User: The target is nucleoid-associated protein NGK_1136 from Neisseria gonorrhoeae: MFGKAGLGGLMKQAQQMQENMKKAQAKLAETEIEGEAGNGLVKITMTCAHEVRKIDISPDLIQEAADDKEMLEDLILAALKSARGKAEETANKTMGAFTQDLPPGVGDFFR

The starting antibody Fv is: VH: QITLKESGPTLVKPTQTLTLTCTFSGFKFNKALSRVSWIRQPPGKALEWLALIDGNDNKYNNPSLKSRLTVTKDTSKNQVVLTMTNMDPVDTATYYCARLTGLNVFKYWGQGTLVTVSS VL: DIQMTQSPSSLSTSVGDRVTITCRASQGINNNLAWYQQKPGKAPKLLIYEASNLLSGVASRFSGSGSGTDFTFTISSLQPEDVATYFCQQGYSNPATFGQGTKLEIK

Structure prediction before any mutation:
Amino acid sequence: MFGKAGLGGLMKQAQQMQENMKKAQAKLAETEIEGEAGNGLVKITMTCAHEVRKIDISPDLIQEAADDKEMLEDLILAALKSARGKAEETANKTMGAFTQDLPPGVGDFFR
Amino acid sequence: QITLKESGPTLVKPTQTLTLTCTFSGFKFNKALSRVSWIRQPPGKALEWLALIDGNDNKYNNPSLKSRLTVTKDTSKNQVVLTMTNMDPVDTATYYCARLTGLNVFKYWGQGTLVTVSS
Amino acid sequence: DIQMTQSPSSLSTSVGDRVTITCRASQGINNNLAWYQQKPGKAPKLLIYEASNLLSGVASRFSGSGSGTDFTFTISSLQPEDVATYFCQQGYSNPATFGQGTKLEIK
Repeated sequence: MFGKAGLGGLMKQAQQMQENMKKAQAKLAETEIEGEAGNGLVKITMTCAHEVRKIDISPDLIQEAADDKEMLEDLILAALKSARGKAEETANKTMGAFTQDLPPGVGDFFR
Repeated sequence: QITLKESGPTLVKPTQTLTLTCTFSGFKFNKALSRVSWIRQPPGKALEWLALIDGNDNKYNNPSLKSRLTVTKDTSKNQVVLTMTNMDPVDTATYYCARLTGLNVFKYWGQGTLVTVSS
Repeated sequence: DIQMTQSPSSLSTSVGDRVTITCRASQGINNNLAWYQQKPGKAPKLLIYEASNLLSGVASRFSGSGSGTDFTFTISSLQPEDVATYFCQQGYSNPATFGQGTKLEIK
């Protein structure tokens, strides 16, 4: 199926893909997304490598939390889940683009 | 611990005015997010939201009953009062007071009081 | 007013079965939907807020999904203590409105 030149071309193509994936992963580690809960009462900034960078809690929610600590805790958990989901969606969209252009069989090399 | 309890008559005659009191504890009623609502449930039927009052005295009455409803508060007694005029047998229901959270959901409810409107 | 329509109005099924209840809003309400359980003679109990967020202390067999106008409530494995009426509530705009309820029974 592949001659010597064909096999060399496939290996070069695989090597280029590996380099592009490393660059994409590095970019994802600095790409920020925002999860939220309670229509913005809690906002969490997270990287696509799941590093939490910022938590923003509405002053109004802080006042409510004086009487209902559990609601604050629940909203923080919900905002974290929202942030994690957005980070994963962004990472999947970014990394999925790399696998769409692969010839059959090349994707197995990177696994 | 947040609690709410309804009190008032359990039987009223048609055309009379109903006055129900919600006595609450475990939270301060002095902020816009401190909100108490009245909600009723006719036997076997859906819940119907009646009125809301917040700690800043902002009020909202359900438009379908607007002219019949008055909601007030007495912060010194930890009370919210519902007044409903011109009662009719169709107004027979369990009446609840409930605390509305900043998420516009009802996390804390009183036990409810059944009000029967009958001759 | 935003009207909330639930389906089915009643459901009779067996312990261990998966239960699915739907709720449709007459206009978009984003994720501002709550689910309640109500047992006879009792006040409603909040289970789920923002369509899918389980309140602390609520059993993990309960779940919710959806956004916009179409929402689903699921009990993954029905238990005897789950016999109740379930209803949705929108918190998007005043007045808050409730679905008519789904009465859940065990055959």

Reply: Every structure and effect on binding described here is computed rather than measured.

User: With each chain numbered sequentially, the first trial is L:N32Q. Is this variant a stronger binder?

Reply: No, it is predicted to bind about as well. In CDR-L1, both L:Asn32 and the longer glutamine only graze the target's Asn39. The starting design remains the template, the best so far.

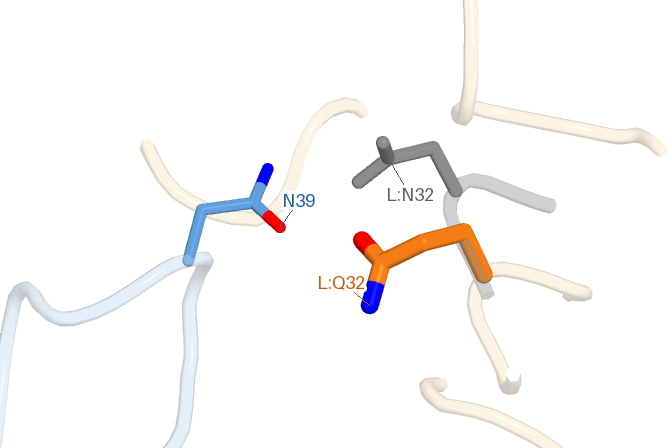
L:N32Q beside target Asn39, with the old side chain gray, the new one orange and target residues blue. These views use one predicted model apiece and draw its polar contacts as dashes; the discussion ignores those that don't recur across predictions.

User: Claim: H:N30T+H:L103I+L:N32Y and the template bind about equally. True or false?

Reply: False; the variant is predicted to bind better and becomes the template. L:Tyr32 rests against the target's loop residue Asn39 and hydrogen-bonds to it, where asparagine hardly reached. In CDR-H3, H:Ile103 keeps leucine's contacts with target Gly38 and Leu75 but loses Met71. Neither residue at H:30 makes a steady contact. The tyrosine is a plausible contributor, though it is not tested alone.

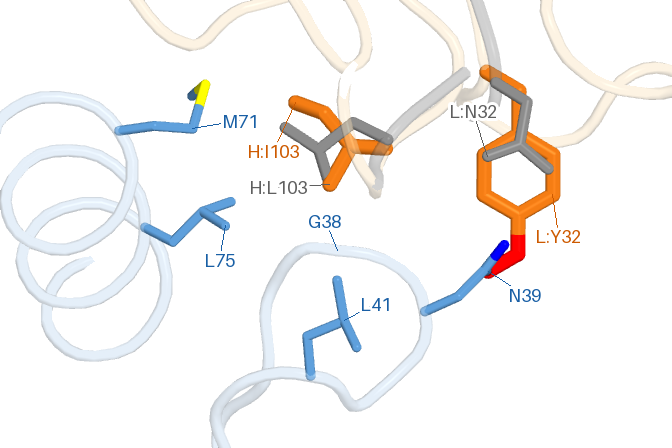
H:L103I and L:N32Y with target Gly38, Asn39, Met71 and Leu75.

User: Could H:K31G+H:A32P+L:N94L cost the binder some of its grip?

Reply: No, the modelled grip stays as before, and so does the template. In CDR-H1, glycine gives up the packing of H:Lys31 against target Gln63, which the new H:Pro32 only brushes. Position L:94 stays clear of the target.

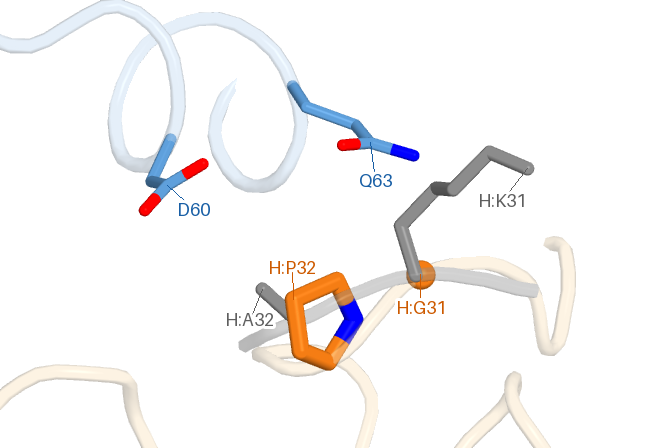
H:K31G and H:A32P near target Asp60 and Gln63.

User: In which direction does H:A32P+L:S52D+L:A96Y push binding?

Reply: Upward in the predictions, making this the template. In CDR-L2, L:Ser52 had no steady partner, whereas L:Asp52 forms a salt bridge and a backbone hydrogen bond with the target's helical Lys81. H:Pro32 only skims target Gln63, and L:Tyr96 makes no lasting contact, so the aspartate seems the likeliest contributor, without being isolated.

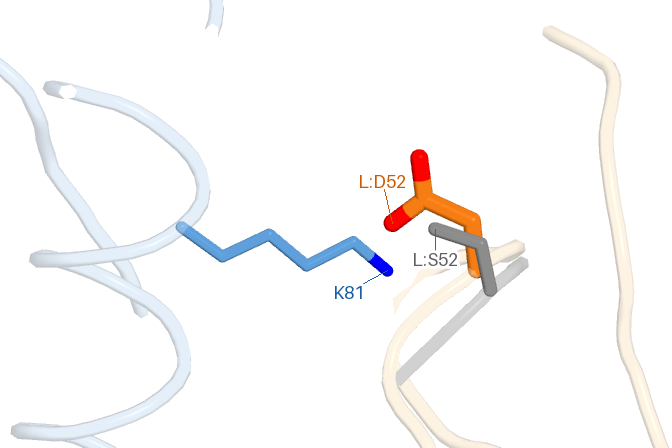
L:S52D beside target Lys81.

User: Is the H:L33H variant a stronger binder?

Reply: No, its computed binding is about the same, and the template stands. H:Leu33 lies against target Asp60, while histidine packs and hydrogen-bonds with both Asp60 and Gln63. Salt bridges from H:Lys31 and L:Asp52 disappear, however, perhaps offsetting the gains.

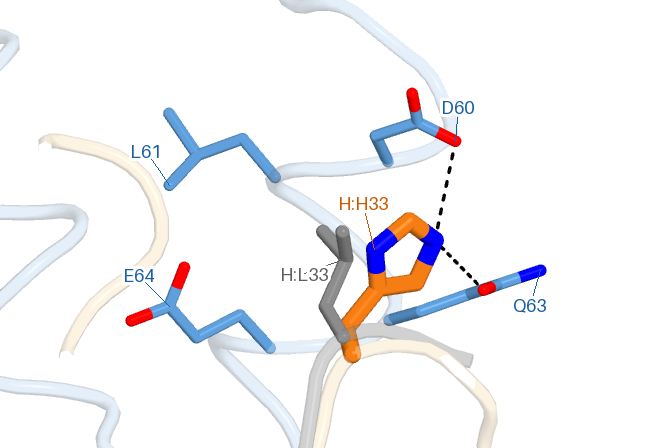
H:L33H among target Asp60, Leu61, Gln63 and Glu64.

User: True or false: H:K31N+H:G102F+L:D52S binds about as well as the template?

Reply: False; it is predicted to bind worse and is dropped. H:Asn31 replaces a salt bridge to target Asp67 with hydrogen bonds, and L:Ser52 lets go of target Lys81. H:Phe102 trades glycine's backbone hydrogen bond to target Glu64 for packing against Leu61, Glu64, Met71 and Leu75. That added packing apparently cannot repay the polar losses.

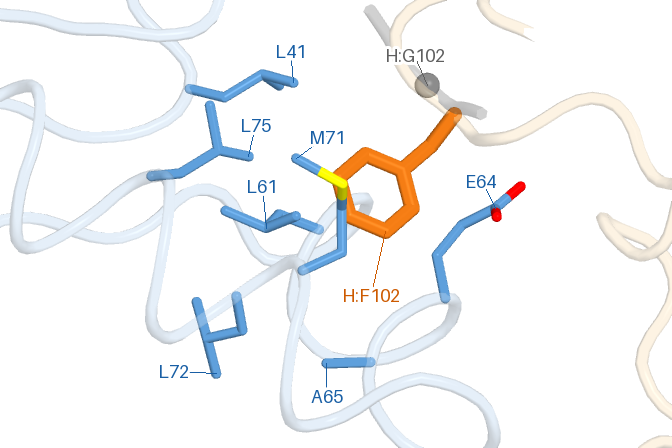
H:G102F among target Leu61, Glu64, Met71 and Leu75.

User: Could L:Y49F cost the binder some grip?

Reply: No, the predicted grip tightens, and this becomes the template. The framework residue L:Tyr49 sat against target Met71, Asp74 and Leu75, hydrogen-bonding to the Asp74 backbone. Phenylalanine loses that bond and settles against Asp74 and Ala78. As the only mutation, it earns the credit, possibly because a ring without a hydroxyl fits this helical surface better.

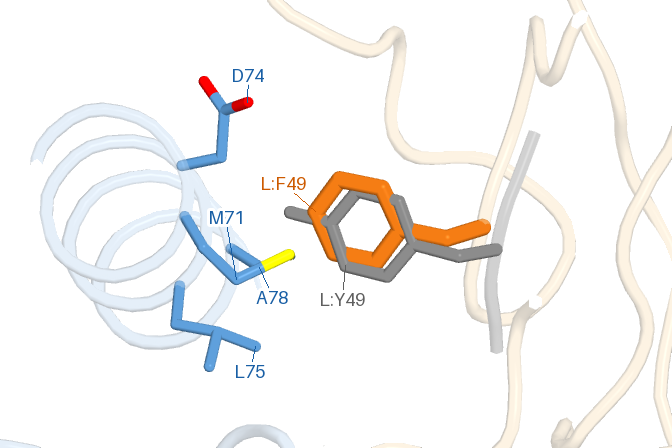
L:Y49F with target Met71, Asp74, Leu75 and Ala78.

User: Which way does H:F27R+H:G102N+L:E50H move binding?

Reply: Steeply downward, by prediction, so the template holds. H:Arg27 exchanges phenylalanine's packing against target Asp67 for a hydrogen bond to the Ala66 backbone. L:His50 touches target Gly38 but lacks glutamate's hydrogen bond to its backbone. H:Asn102 adds hydrogen bonds to target Asp60 and Glu64, yet H:Lys31 loses its salt bridge. No single mutation can be blamed.

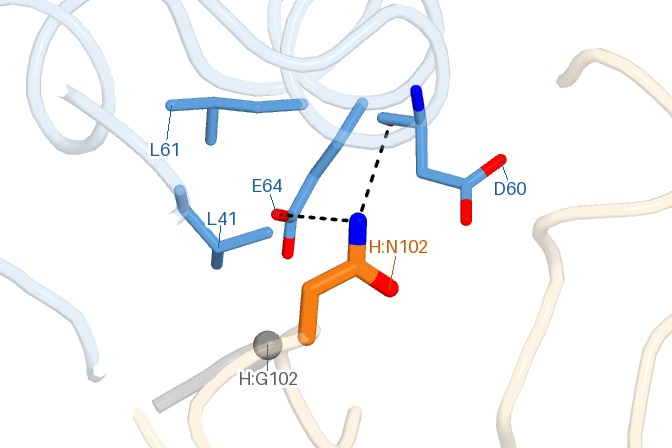
H:G102N near target Leu41, Asp60, Leu61 and Glu64.

User: Does H:G26N+L:D52Q+L:L55Y make a stronger binder?

Reply: No, it is expected to be weaker and is set aside. Neutral L:Gln52 keeps the backbone hydrogen bond to target Lys81 but loses the salt bridge. L:Tyr55 engages target Glu70 and Asp74, where leucine only grazed Asp74, and H:26 stays peripheral. The lost charge pairing, along with lost contacts from H:Lys31 and L:Ser56, may outweigh the tyrosine's gains.

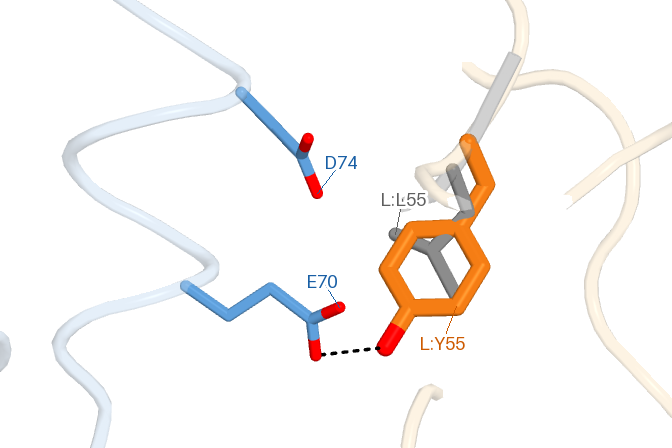
L:L55Y beside target Glu70 and Asp74.

User: Claim: H:K31S+H:P32H+H:I103T and the template bind about equally. True or false?

Reply: True, about equally in the predictions, so the template stays. H:Ser31 hydrogen-bonds to target Glu64 in place of lysine's contacts with Gln63 and Asp67. H:His32 leans on target Asp60, as the template's proline does. H:Thr103 gives up most of isoleucine's packing. New contacts elsewhere, including a salt bridge from H:Lys107 to target Glu70, may compensate.

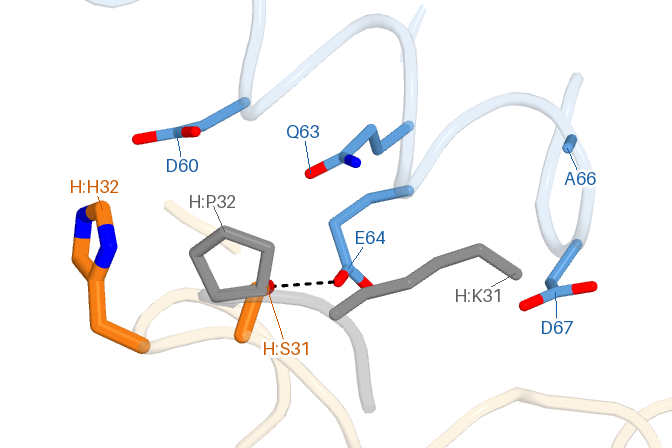
H:K31S and H:P32H with target Asp60, Gln63, Glu64 and Asp67.

User: Could H:K28R+H:K31N+H:G102F loosen the binder's hold?

Reply: Yes, the modelled hold loosens, and the template is kept. H:Arg28, like lysine, hardly reaches target Asp67. H:Asn31 again swaps a salt bridge for hydrogen bonds, while H:Phe102 presses against target Asp60 and Glu64 without glycine's backbone bond. These last two mutations also appeared together earlier, so their effects are hard to separate.

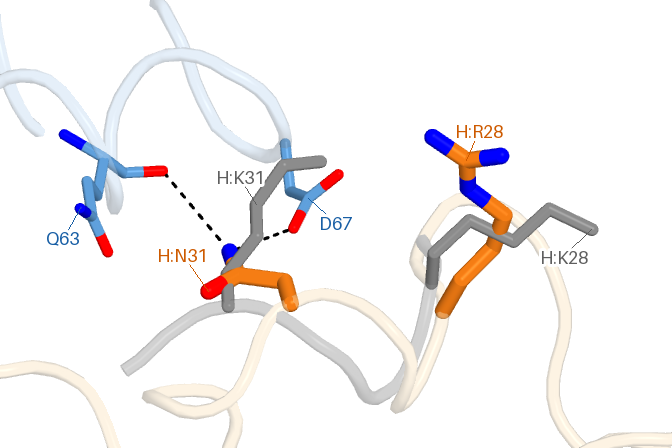
H:K31N and H:K28R near target Gln63 and Asp67, with the old binder laid onto the new pose.

User: In which direction does L:L55A push binding?

Reply: Nowhere; predicted binding stays put, as does the template. Leucine and alanine both merely brush target Asp74, suggesting that leucine's bulk contributes little at this CDR-L2 position.

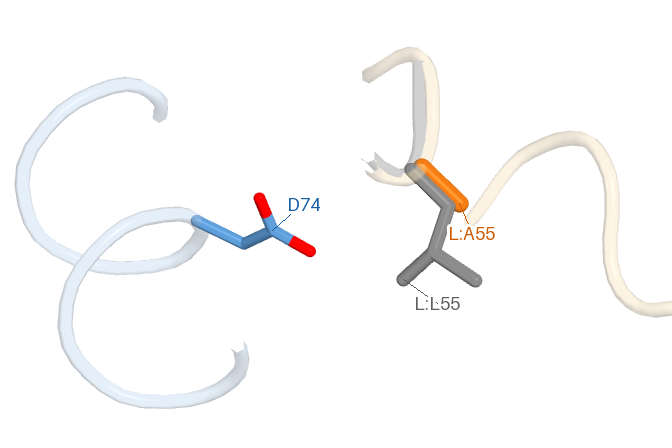
L:L55A beside target Asp74.

User: Is H:I103L+H:K107E+L:D52H a stronger binder?

Reply: No, it is predicted to be far weaker and is discarded. Its placement on the target is too uncertain to describe new contacts. In the template, H:Ile103 lies against target Gly38, Met71 and Leu75, while H:Lys107 and L:Asp52 form salt bridges with target Asp68 and Lys81. Reversing one binder charge and removing the other could disrupt both pairings, but that is an inference.

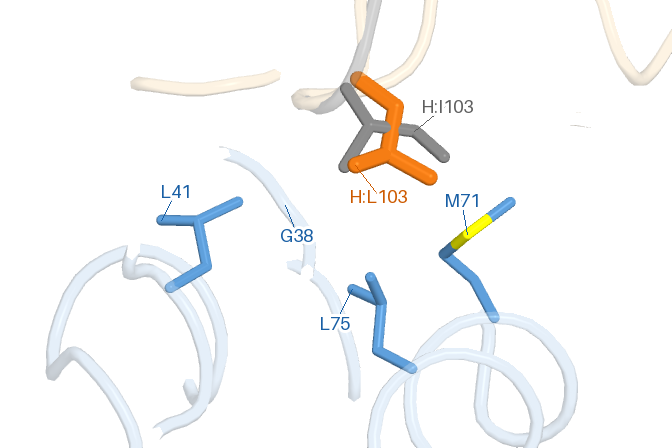
H:I103L with target Gly38, Leu41, Met71 and Leu75.

User: True or false: H:K31N+H:L100M+L:F49Y binds about as well as the template?

Reply: False; its computed binding is worse, so nothing carries forward. L:Tyr49 regains its hydrogen bond to the target's Asp74 backbone but undoes a mutation that was favorable alone. H:Asn31 loses the salt bridge to target Asp67, bonding to Asp60 and Gln63 instead. Either could contribute, while H:100 has no steady contact before or after.

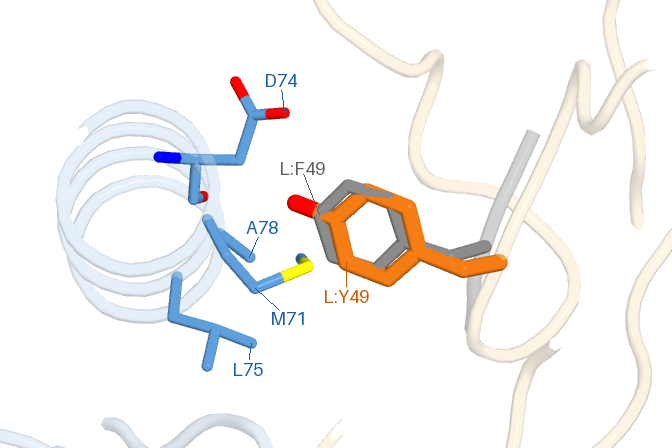
L:F49Y with target Met71, Asp74, Leu75 and Ala78.

User: Could H:K28N+H:T101H+L:Y32K cost some grip?

Reply: No, the expected grip stays as before, leaving the template in place. H:Asn28 gains a backbone hydrogen bond to target Asp67. H:His101 keeps threonine's contact with target Met71 and adds a hydrogen bond to Asp74. L:Lys32 still bonds to target Asn39 but lacks the ring's packing, and H:Ile103 slips off target Met71 and Leu75. Gains and losses seem to cancel.

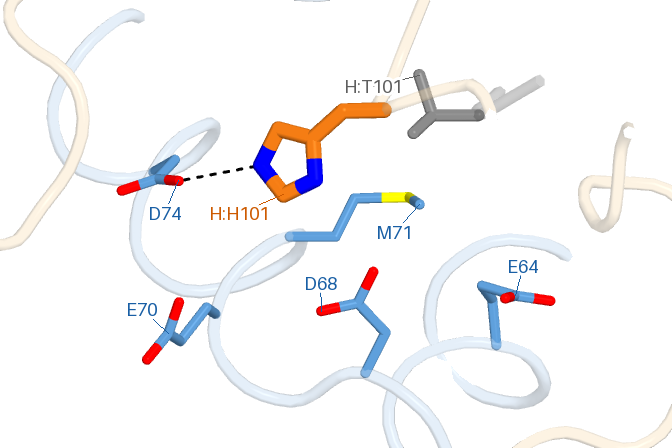
H:T101H among target Glu64, Asp68, Glu70, Met71 and Asp74.

User: Which design is best overall?

Reply: The best carries H:N30T+H:A32P+H:L103I+L:N32Y+L:Y49F+L:S52D+L:A96Y. It is predicted to bind far better than the start, with moderate confidence in the modelled interface. Its sequence is: VH: QITLKESGPTLVKPTQTLTLTCTFSGFKFTKPLSRVSWIRQPPGKALEWLALIDGNDNKYNNPSLKSRLTVTKDTSKNQVVLTMTNMDPVDTATYYCARLTGINVFKYWGQGTLVTVSS VL: DIQMTQSPSSLSTSVGDRVTITCRASQGINNYLAWYQQKPGKAPKLLIFEADNLLSGVASRFSGSGSGTDFTFTISSLQPEDVATYFCQQGYSNPYTFGQGTKLEIK

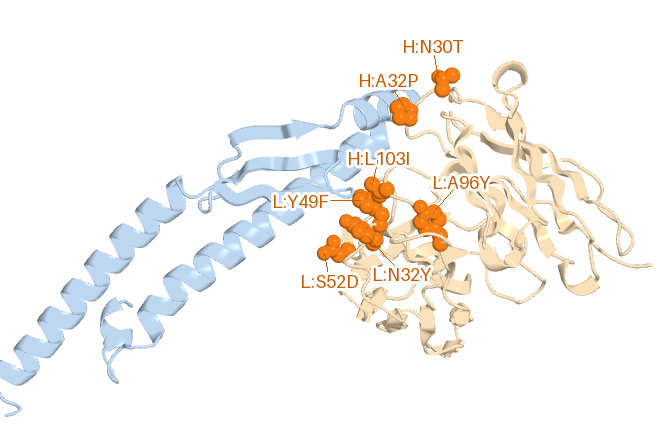
The final complex, with the target pale blue, the binder pale orange and side chains that differ from the start as orange spheres.

User: What does this target want from a binder?

Reply: On the light chain, the predictions favor a plain aromatic ring, L:Phe49, against target Asp74 and Ala78, the only gain traced to a single mutation. They also favor designs with acidic L:Asp52 facing target Lys81, and with hydrogen-bonding side chains, L:Tyr32 and L:Glu50, at the target's Gly38–Asn39 loop.

On the heavy chain, the favored design meets the target's acidic Asp67 and Asp68 with H:Lys31 and H:Lys107, supported by aromatic H:Phe27 and H:Tyr108. It keeps small H:Gly102 beside target Glu64 and hydrophobic H:Ile103 against Met71 and Leu75. There is some latitude, since combinations containing glycine or serine at H:31, threonine at H:103 or lysine at L:32 hold level.

The predictions disfavor combinations that enlarge H:102, put asparagine at H:31, neutralize L:52 or make H:107 acidic, as well as the one replacing H:Phe27 and L:Glu50, though none of these mutations is tested alone. Extra hydrogen bonds or packing do not reliably improve predicted binding when existing contacts are lost in exchange.